Side-chain choices for a minibinder against a DUF2849 protein

The target is a DUF2849 domain-containing protein from Alphaproteobacteria. Its binding site combines a helix bearing both hydrophobic and positively charged side chains with the neighbouring strands and loops.

Target sequence: MKVITANRLLDGDVVWLGENDVWVERVTLARTFDGKDDVAEGLSIGAAAEKDQKVVGVYEMDVTIEDGIIVPVRLRERIRAKGPTTHPQFGKQAQAVSA

Starting binder, 94 residues: QLSPEARLVIRRFRKKFKLYGIPKGQQRAMIRMAREAMAQGMAPYFLEKLAKLPPAPKTARERIRAQNAILDILDDKAAAKGQKEAAERRRAAQ

Folding the sequences together gives this model.
Amino acid sequence: MKVITANRLLDGDVVWLGENDVWVERVTLARTFDGKDDVAEGLSIGAAAEKDQKVVGVYEMDVTIEDGIIVPVRLRERIRAKGPTTHPQFGKQAQAVSA
Amino acid sequence: QLSPEARLVIRRFRKKFKLYGIPKGQQRAMIRMAREAMAQGMAPYFLEKLAKLPPAPKTARERIRAQNAILDILDDKAAAKGQKEAAERRRAAQ
Repeated sequence: MKVITANRLLDGDVVWLGENDVWVERVTLARTFDGKDDVAEGLSIGAAAEKDQKVVGVYEMDVTIEDGIIVPVRLRERIRAKGPTTHPQFGKQAQAVSA
Repeated sequence: QLSPEARLVIRRFRKKFKLYGIPKGQQRAMIRMAREAMAQGMAPYFLEKLAKLPPAPKTARERIRAQNAILDILDDKAAAKGQKEAAERRRAAQ
């Protein structure tokens, strides 16, 4: 089971491809991709976003579901998931409206 | 517990964290895991890998690439390889 991840070019934040082609700031909100063709579609969506300079370094990463929660398999991906938001004072909802 | 070698590794990580703009939550996680790995003899592995990290990034793309490179030092597969290499060096020294 995979999710698609990248870094946002604007601020360098770690993001994951969510539902409706939206880049989310929490891995637990990521869209899961199962199987080769599903992952290929997700990578194509990411490549288009990278071409539009929204994100950089698009790739797939392994996840498991633990108690209904998406959990990254590799240590590097668990660390990437621990970053703060761009504006911790205002939270992600405020950023989504403005950015 | 924290040897002079381990303190050097931590100073090298912290220097790179500043250079690459690593978020504090990620910094704390990386230090915790580096300390755990060094308790198992991985300080030489970290010194080698930290020395090969890219210089100060000049663009956003270079910074993101550098951030990912320092994370790769702590990748489970890379850490396991480093432990295997450390064990081989210990046997060869006997």

In the starting design, binder helix 2 lies against target Leu75, Ile79 and Lys82. Helix 4 also meets the target helix, at Arg76, Ile79 and Arg80, and reaches across to Asn7, Gly12 and Val56. All structures and changes in binding here come from computation, not experiment. Each variant is compared with the parent, meaning the best design up to that point.

I64H is predicted to be very harmful. In the parent, binder Ile64 on helix 4 nestles against target Asn7, Gly12 and Val56. With histidine there, the binder cannot be placed reliably on the target. A polar ring is plausibly a poor substitute for a branched hydrocarbon in this spot.

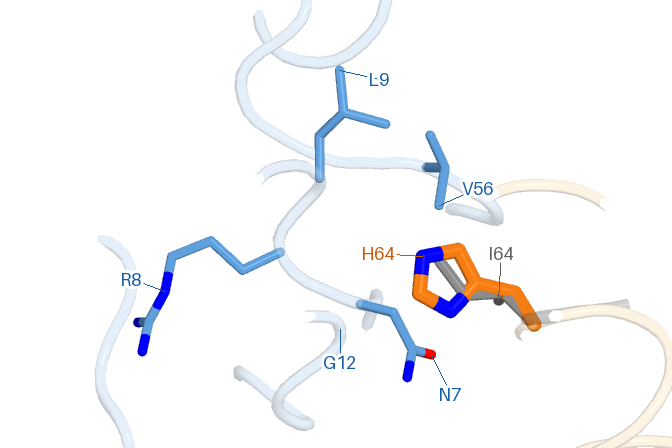
I64H, with the old side chain in gray, the new one in orange, and target residues including Asn7, Gly12 and Val56 in blue. Throughout, dashed lines are the polar contacts of just the one model drawn; only those that persist from model to model count as bonds in the text.

Q26F, on helix 2, is also predicted to do a great deal of harm. Binder Gln26 rests on target Ile79, which might seem a good partner for phenylalanine, yet the variant yields no trustworthy complex. The ring may be too bulky, or the glutamine amide may be needed.

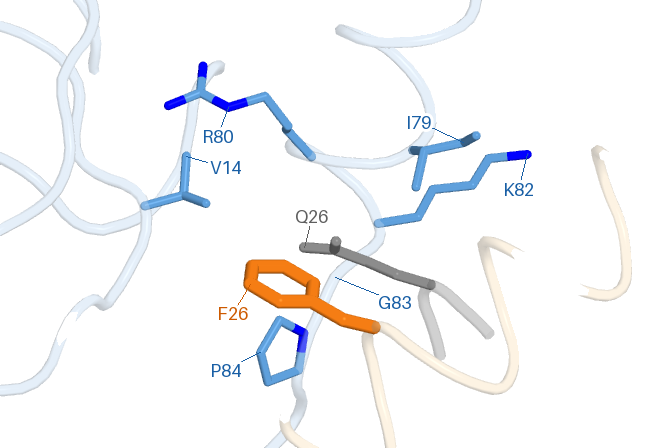
Q26F beside target Ile79, Arg80 and Lys82.

For I64F, the prediction is a harmful change. Phenylalanine keeps binder position 64 hydrophobic, but the isoleucine's fit against target Asn7, Gly12 and Val56 again gives way to an uncertain binding mode. This suggests that shape matters here as well as greasiness.

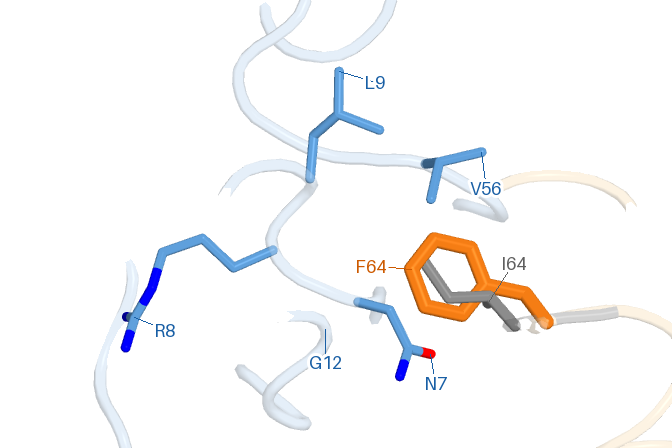
I64F with target Asn7, Gly12 and Val56.

A78S, on helix 5, is predicted to be harmless, leaving the design about level with the parent. Neither alanine nor serine keeps up a contact with the target, so the added hydroxyl has little to act on. The starting design remains the parent.

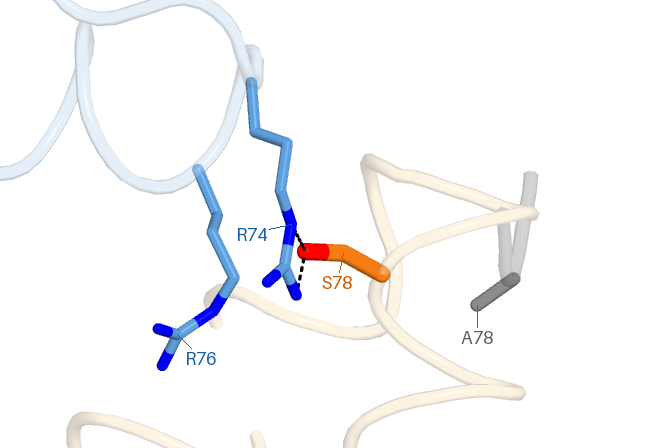
A78S with target Arg74 and Arg76, the old binder superimposed on the new pose.

D75S is likewise predicted to be neutral and is not kept. Binder Asp75, in the loop after helix 4, forms a salt bridge with target Arg74, whereas serine leans on target Arg76. Binder Arg61 also loses touch with target Val56. The salt bridge appears dispensable.

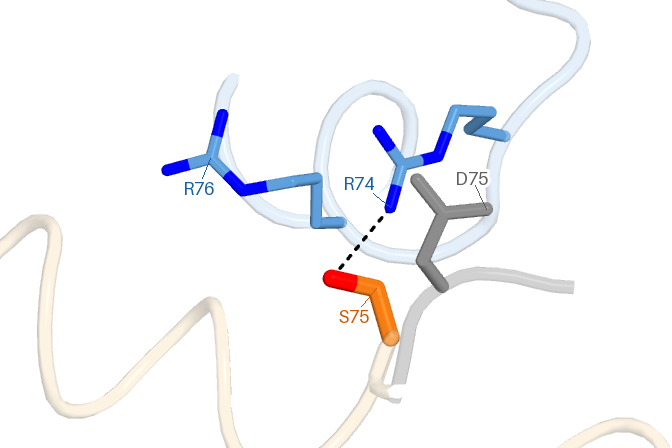
D75S next to target Arg74 and Arg76.

M33N is predicted to be helpful, and this variant becomes the parent. On helix 2, both methionine and the shorter, polar asparagine contact target Leu75. The difference shows up elsewhere, as binder Gln26 now lies against target Arg80. Perhaps the smaller residue lets the helix settle more favorably.

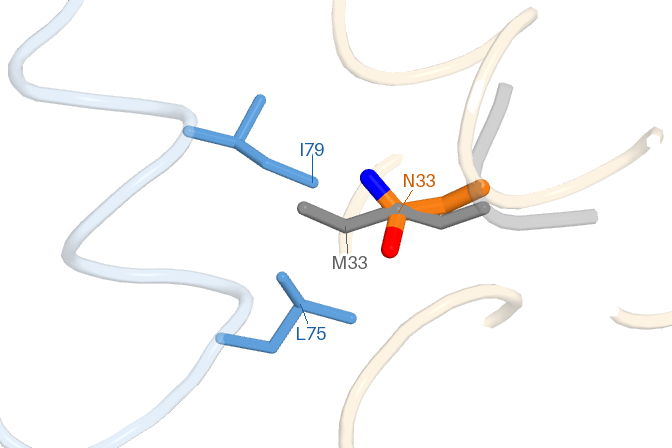
M33N with target Leu75 and Ile79.

On that new parent, D72Q is predicted to be harmful. Binder Asp72 on helix 4 makes a salt bridge with target Arg76, which glutamine reduces to a hydrogen bond. Binder Asp75 gains a hydrogen bond to the backbone of the same arginine, but that apparently does not make up for the lost charge pairing.

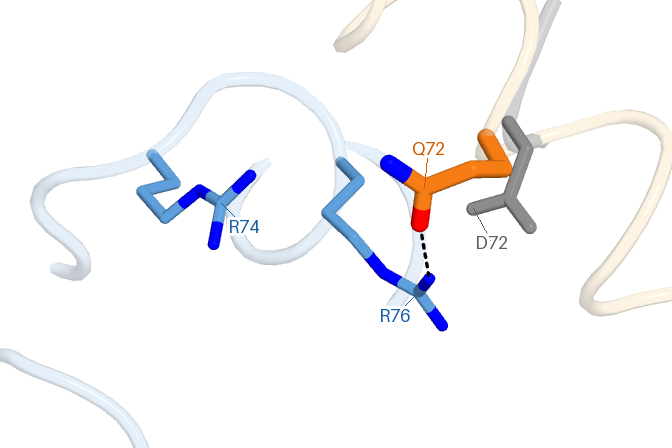
D72Q beside target Arg74 and Arg76.

D75S, now in the presence of Asn33, comes out as harmless in the prediction, with no gain either. The salt bridge to target Arg74 goes, the serine only grazes target Arg76, and binder Asn68 picks up a hydrogen bond to target Asn7. The parent keeps Asp75, though Asp72 seems the more important of these two acids.

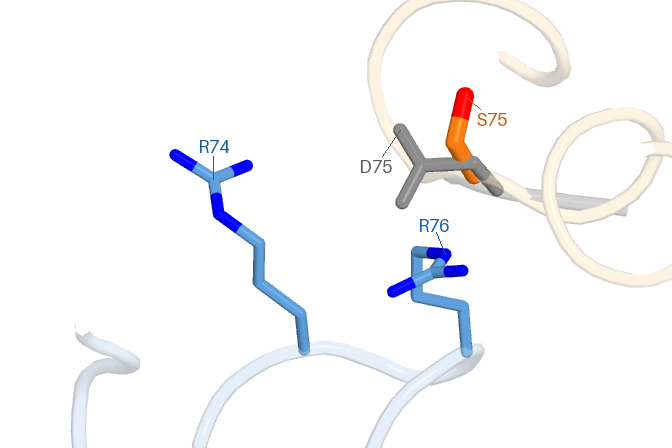
D75S in the Asn33 background, with target Arg74 and Arg76.

G25W is predicted to be strongly harmful. Binder Gly25 on helix 2 just brushes target Lys82 and Gly83, while tryptophan spreads over Arg80, Gly83 and Pro84. In exchange, binder Gln26 loses a hydrogen bond to the target Arg80 backbone, and binder Ala29 comes away from Lys82. The big ring seems to win its contacts by displacing its neighbours.

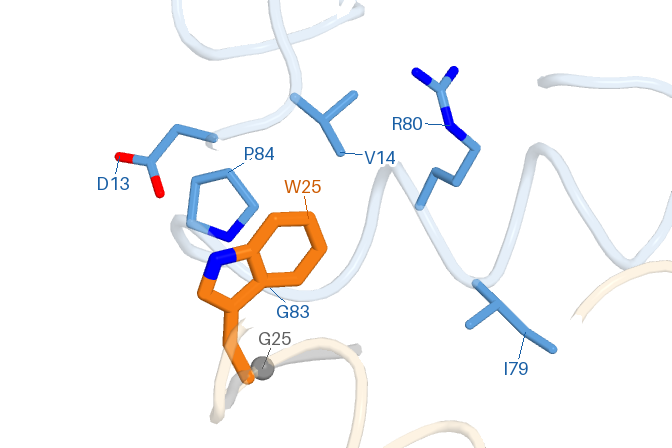
G25W with target Arg80, Gly83 and Pro84, the old binder superimposed on the new pose.

At the same position, G25E is predicted to help, and it joins M33N in the parent. Glutamate lies along target Lys82 and Gly83, and binder Gln26 gains a hydrogen bond to the Lys82 backbone. A flexible side chain probably fills the space without crowding. Its negative charge could suit this basic surface, although no salt bridge appears.

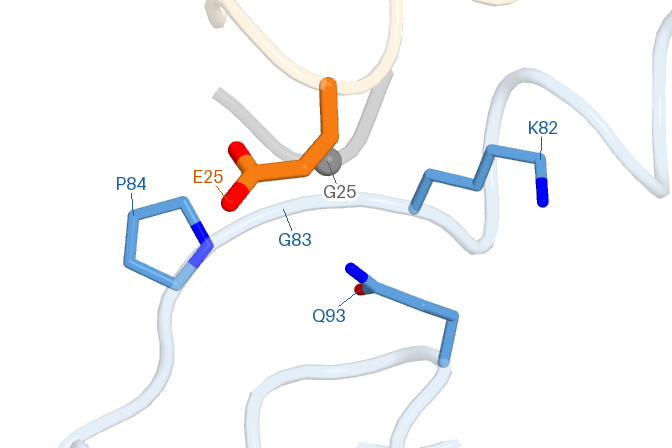
G25E beside target Lys82, Gly83 and Pro84.

I64M is a harmful edit by prediction. Methionine still reaches target Asn7 and Val56 but gives up isoleucine's contact with Gly12. With histidine and phenylalanine also falling short, the likely explanation is that this patch suits the compact, branched shape of isoleucine.

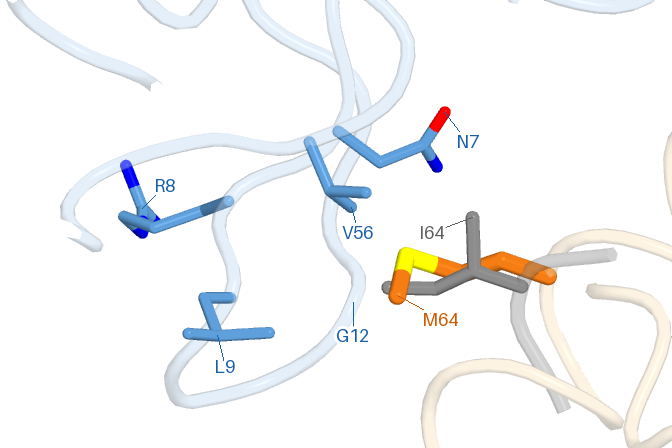
I64M among target Asn7, Gly12 and Val56.

A37F is predicted to be helpful and is carried forward. Binder Ala37, further along helix 2, has no lasting contact with the target, but phenylalanine is long enough to reach target Leu75. Covering more of that hydrophobic side chain is the probable benefit, and no existing contact is lost.

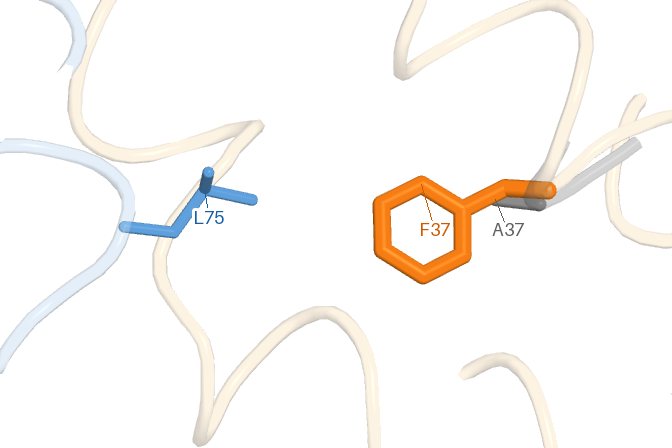
A37F with target Leu75.

With D75K, the predicted effect is severely harmful. The parent's Asp75 pairs with target Arg74 and touches Arg76, whereas the lysine variant has no dependable placement. Since serine is tolerated, losing the salt bridge is unlikely to be the whole cause. More plausibly, a long, positively charged side chain is repelled by the arginines.

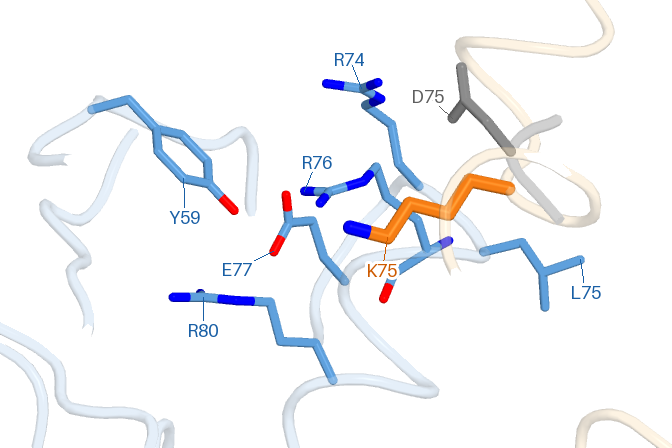
D75K with target Arg74, Arg76 and nearby residues, the variant superimposed on the earlier design's pose.

L74F, on helix 4, earns a helpful prediction and enters the parent. Binder Leu74 contacts target Ile79, while phenylalanine spans both Ile79 and Leu75. There is a cost: binder Asp75 loses its salt bridge to target Arg74, and binder Asp76 loses both its packing and its backbone hydrogen bond with target Leu75. The broader hydrophobic coverage seems to outweigh those losses.

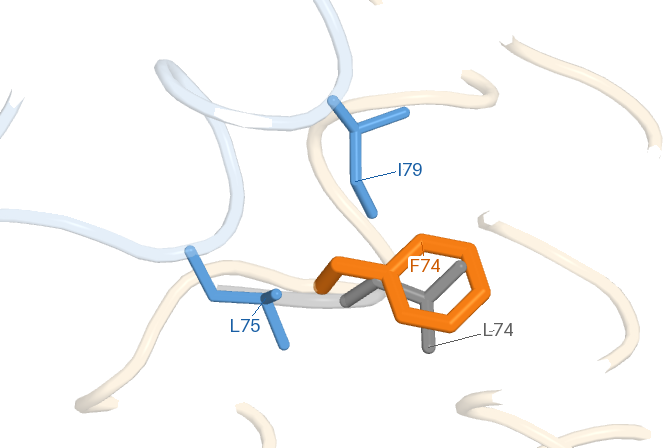
L74F beside target Leu75 and Ile79.

E25Q is predicted to be harmless but no improvement, so Glu25 stays. Glutamine keeps the contacts with target Lys82 and Gly83 and adds a hydrogen bond to the Gly83 backbone. A negative charge therefore looks unnecessary at binder position 25.

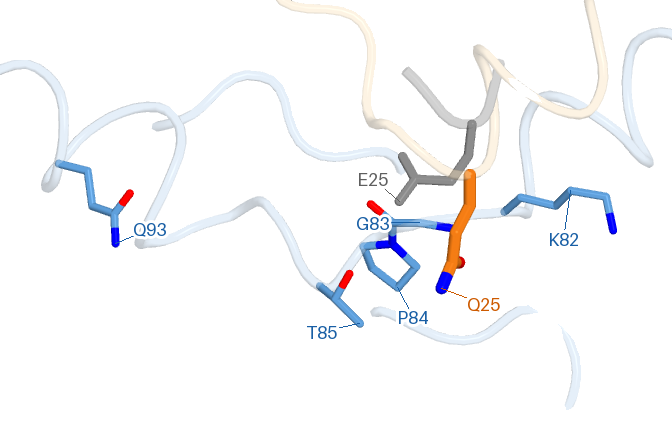
E25Q with target Lys82, Gly83 and Pro84.

E25I also makes no real predicted difference and is not adopted. Isoleucine stays on target Lys82 and trades Gly83 for Gln93. Elsewhere, binder Arg32 gains a hydrogen bond to the backbone of target Ala99, and binder Asp75 recovers its salt bridge with target Arg74. Even a nonpolar residue of moderate size seems acceptable here.

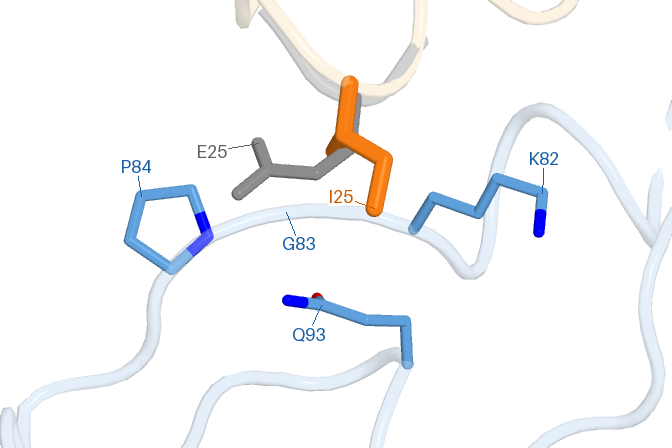
E25I near target Lys82, Gly83 and Gln93.

E25Y is predicted to be harmful. Tyrosine leaves target Gly83, sits against Arg80 and Lys82, and hydrogen-bonds to the Arg80 backbone. Meanwhile, binder Gln26 and Ala29 both lose their hold on target Lys82, including the backbone hydrogen bond from Gln26. As with tryptophan, a large aromatic residue appears to disturb more useful contacts than it adds.

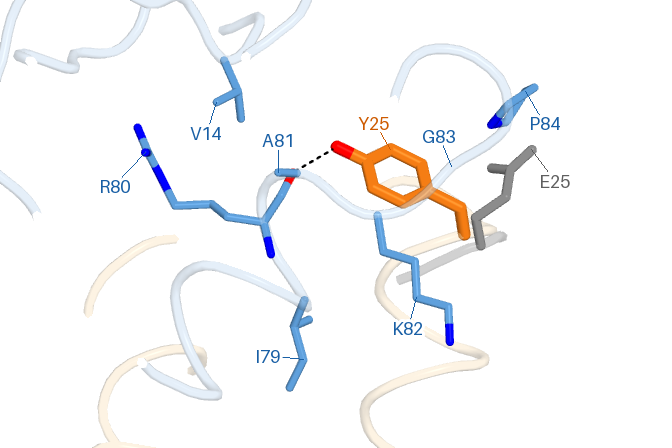
E25Y with target Arg80, Lys82 and Gly83.

The best design overall is G25E+M33N+A37F+L74F. It is predicted to bind far better than the starting design, and its interface is modelled with confidence.

Final sequence: QLSPEARLVIRRFRKKFKLYGIPKEQQRAMIRNAREFMAQGMAPYFLEKLAKLPPAPKTARERIRAQNAILDIFDDKAAAKGQKEAAERRRAAQ

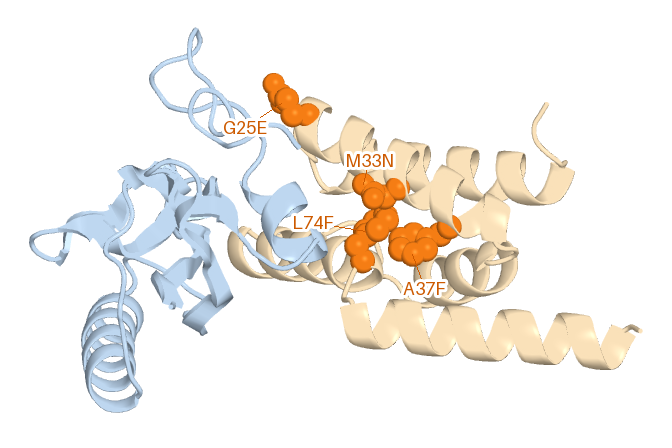
The whole final complex, with the target in pale blue, the binder in pale orange, and the side chains that differ from the start as orange spheres.

For this target, the predictions favor a binder that covers the hydrophobic Leu75 and Ile79. Binder Phe37 and Phe74 supply aromatic surface for that job, with Ala29, Met30 and Leu71 also surrounding target Ile79. More hydrophobic bulk is not always preferred, since asparagine does better than methionine at binder position 33. At position 64, facing target Asn7, Gly12 and Val56, isoleucine is favored over every replacement tried.

Around that core, the predictions favor an acid at binder position 72 to pair with target Arg76, and glutamine at 26, which hydrogen-bonds to the target backbone at Arg80 and Lys82. Binder Asn68 also bonds to target Asn7 and Arg76, though no variant tests it. Binder position 25 does best with a medium-sized side chain such as glutamate, glutamine or isoleucine, while serine is tolerated at 75 and 78. The things to avoid in the binder, by these predictions, are aromatic rings at 25, 26 and 64, removing the charge at 72, and a lysine at 75 beside the target's arginines.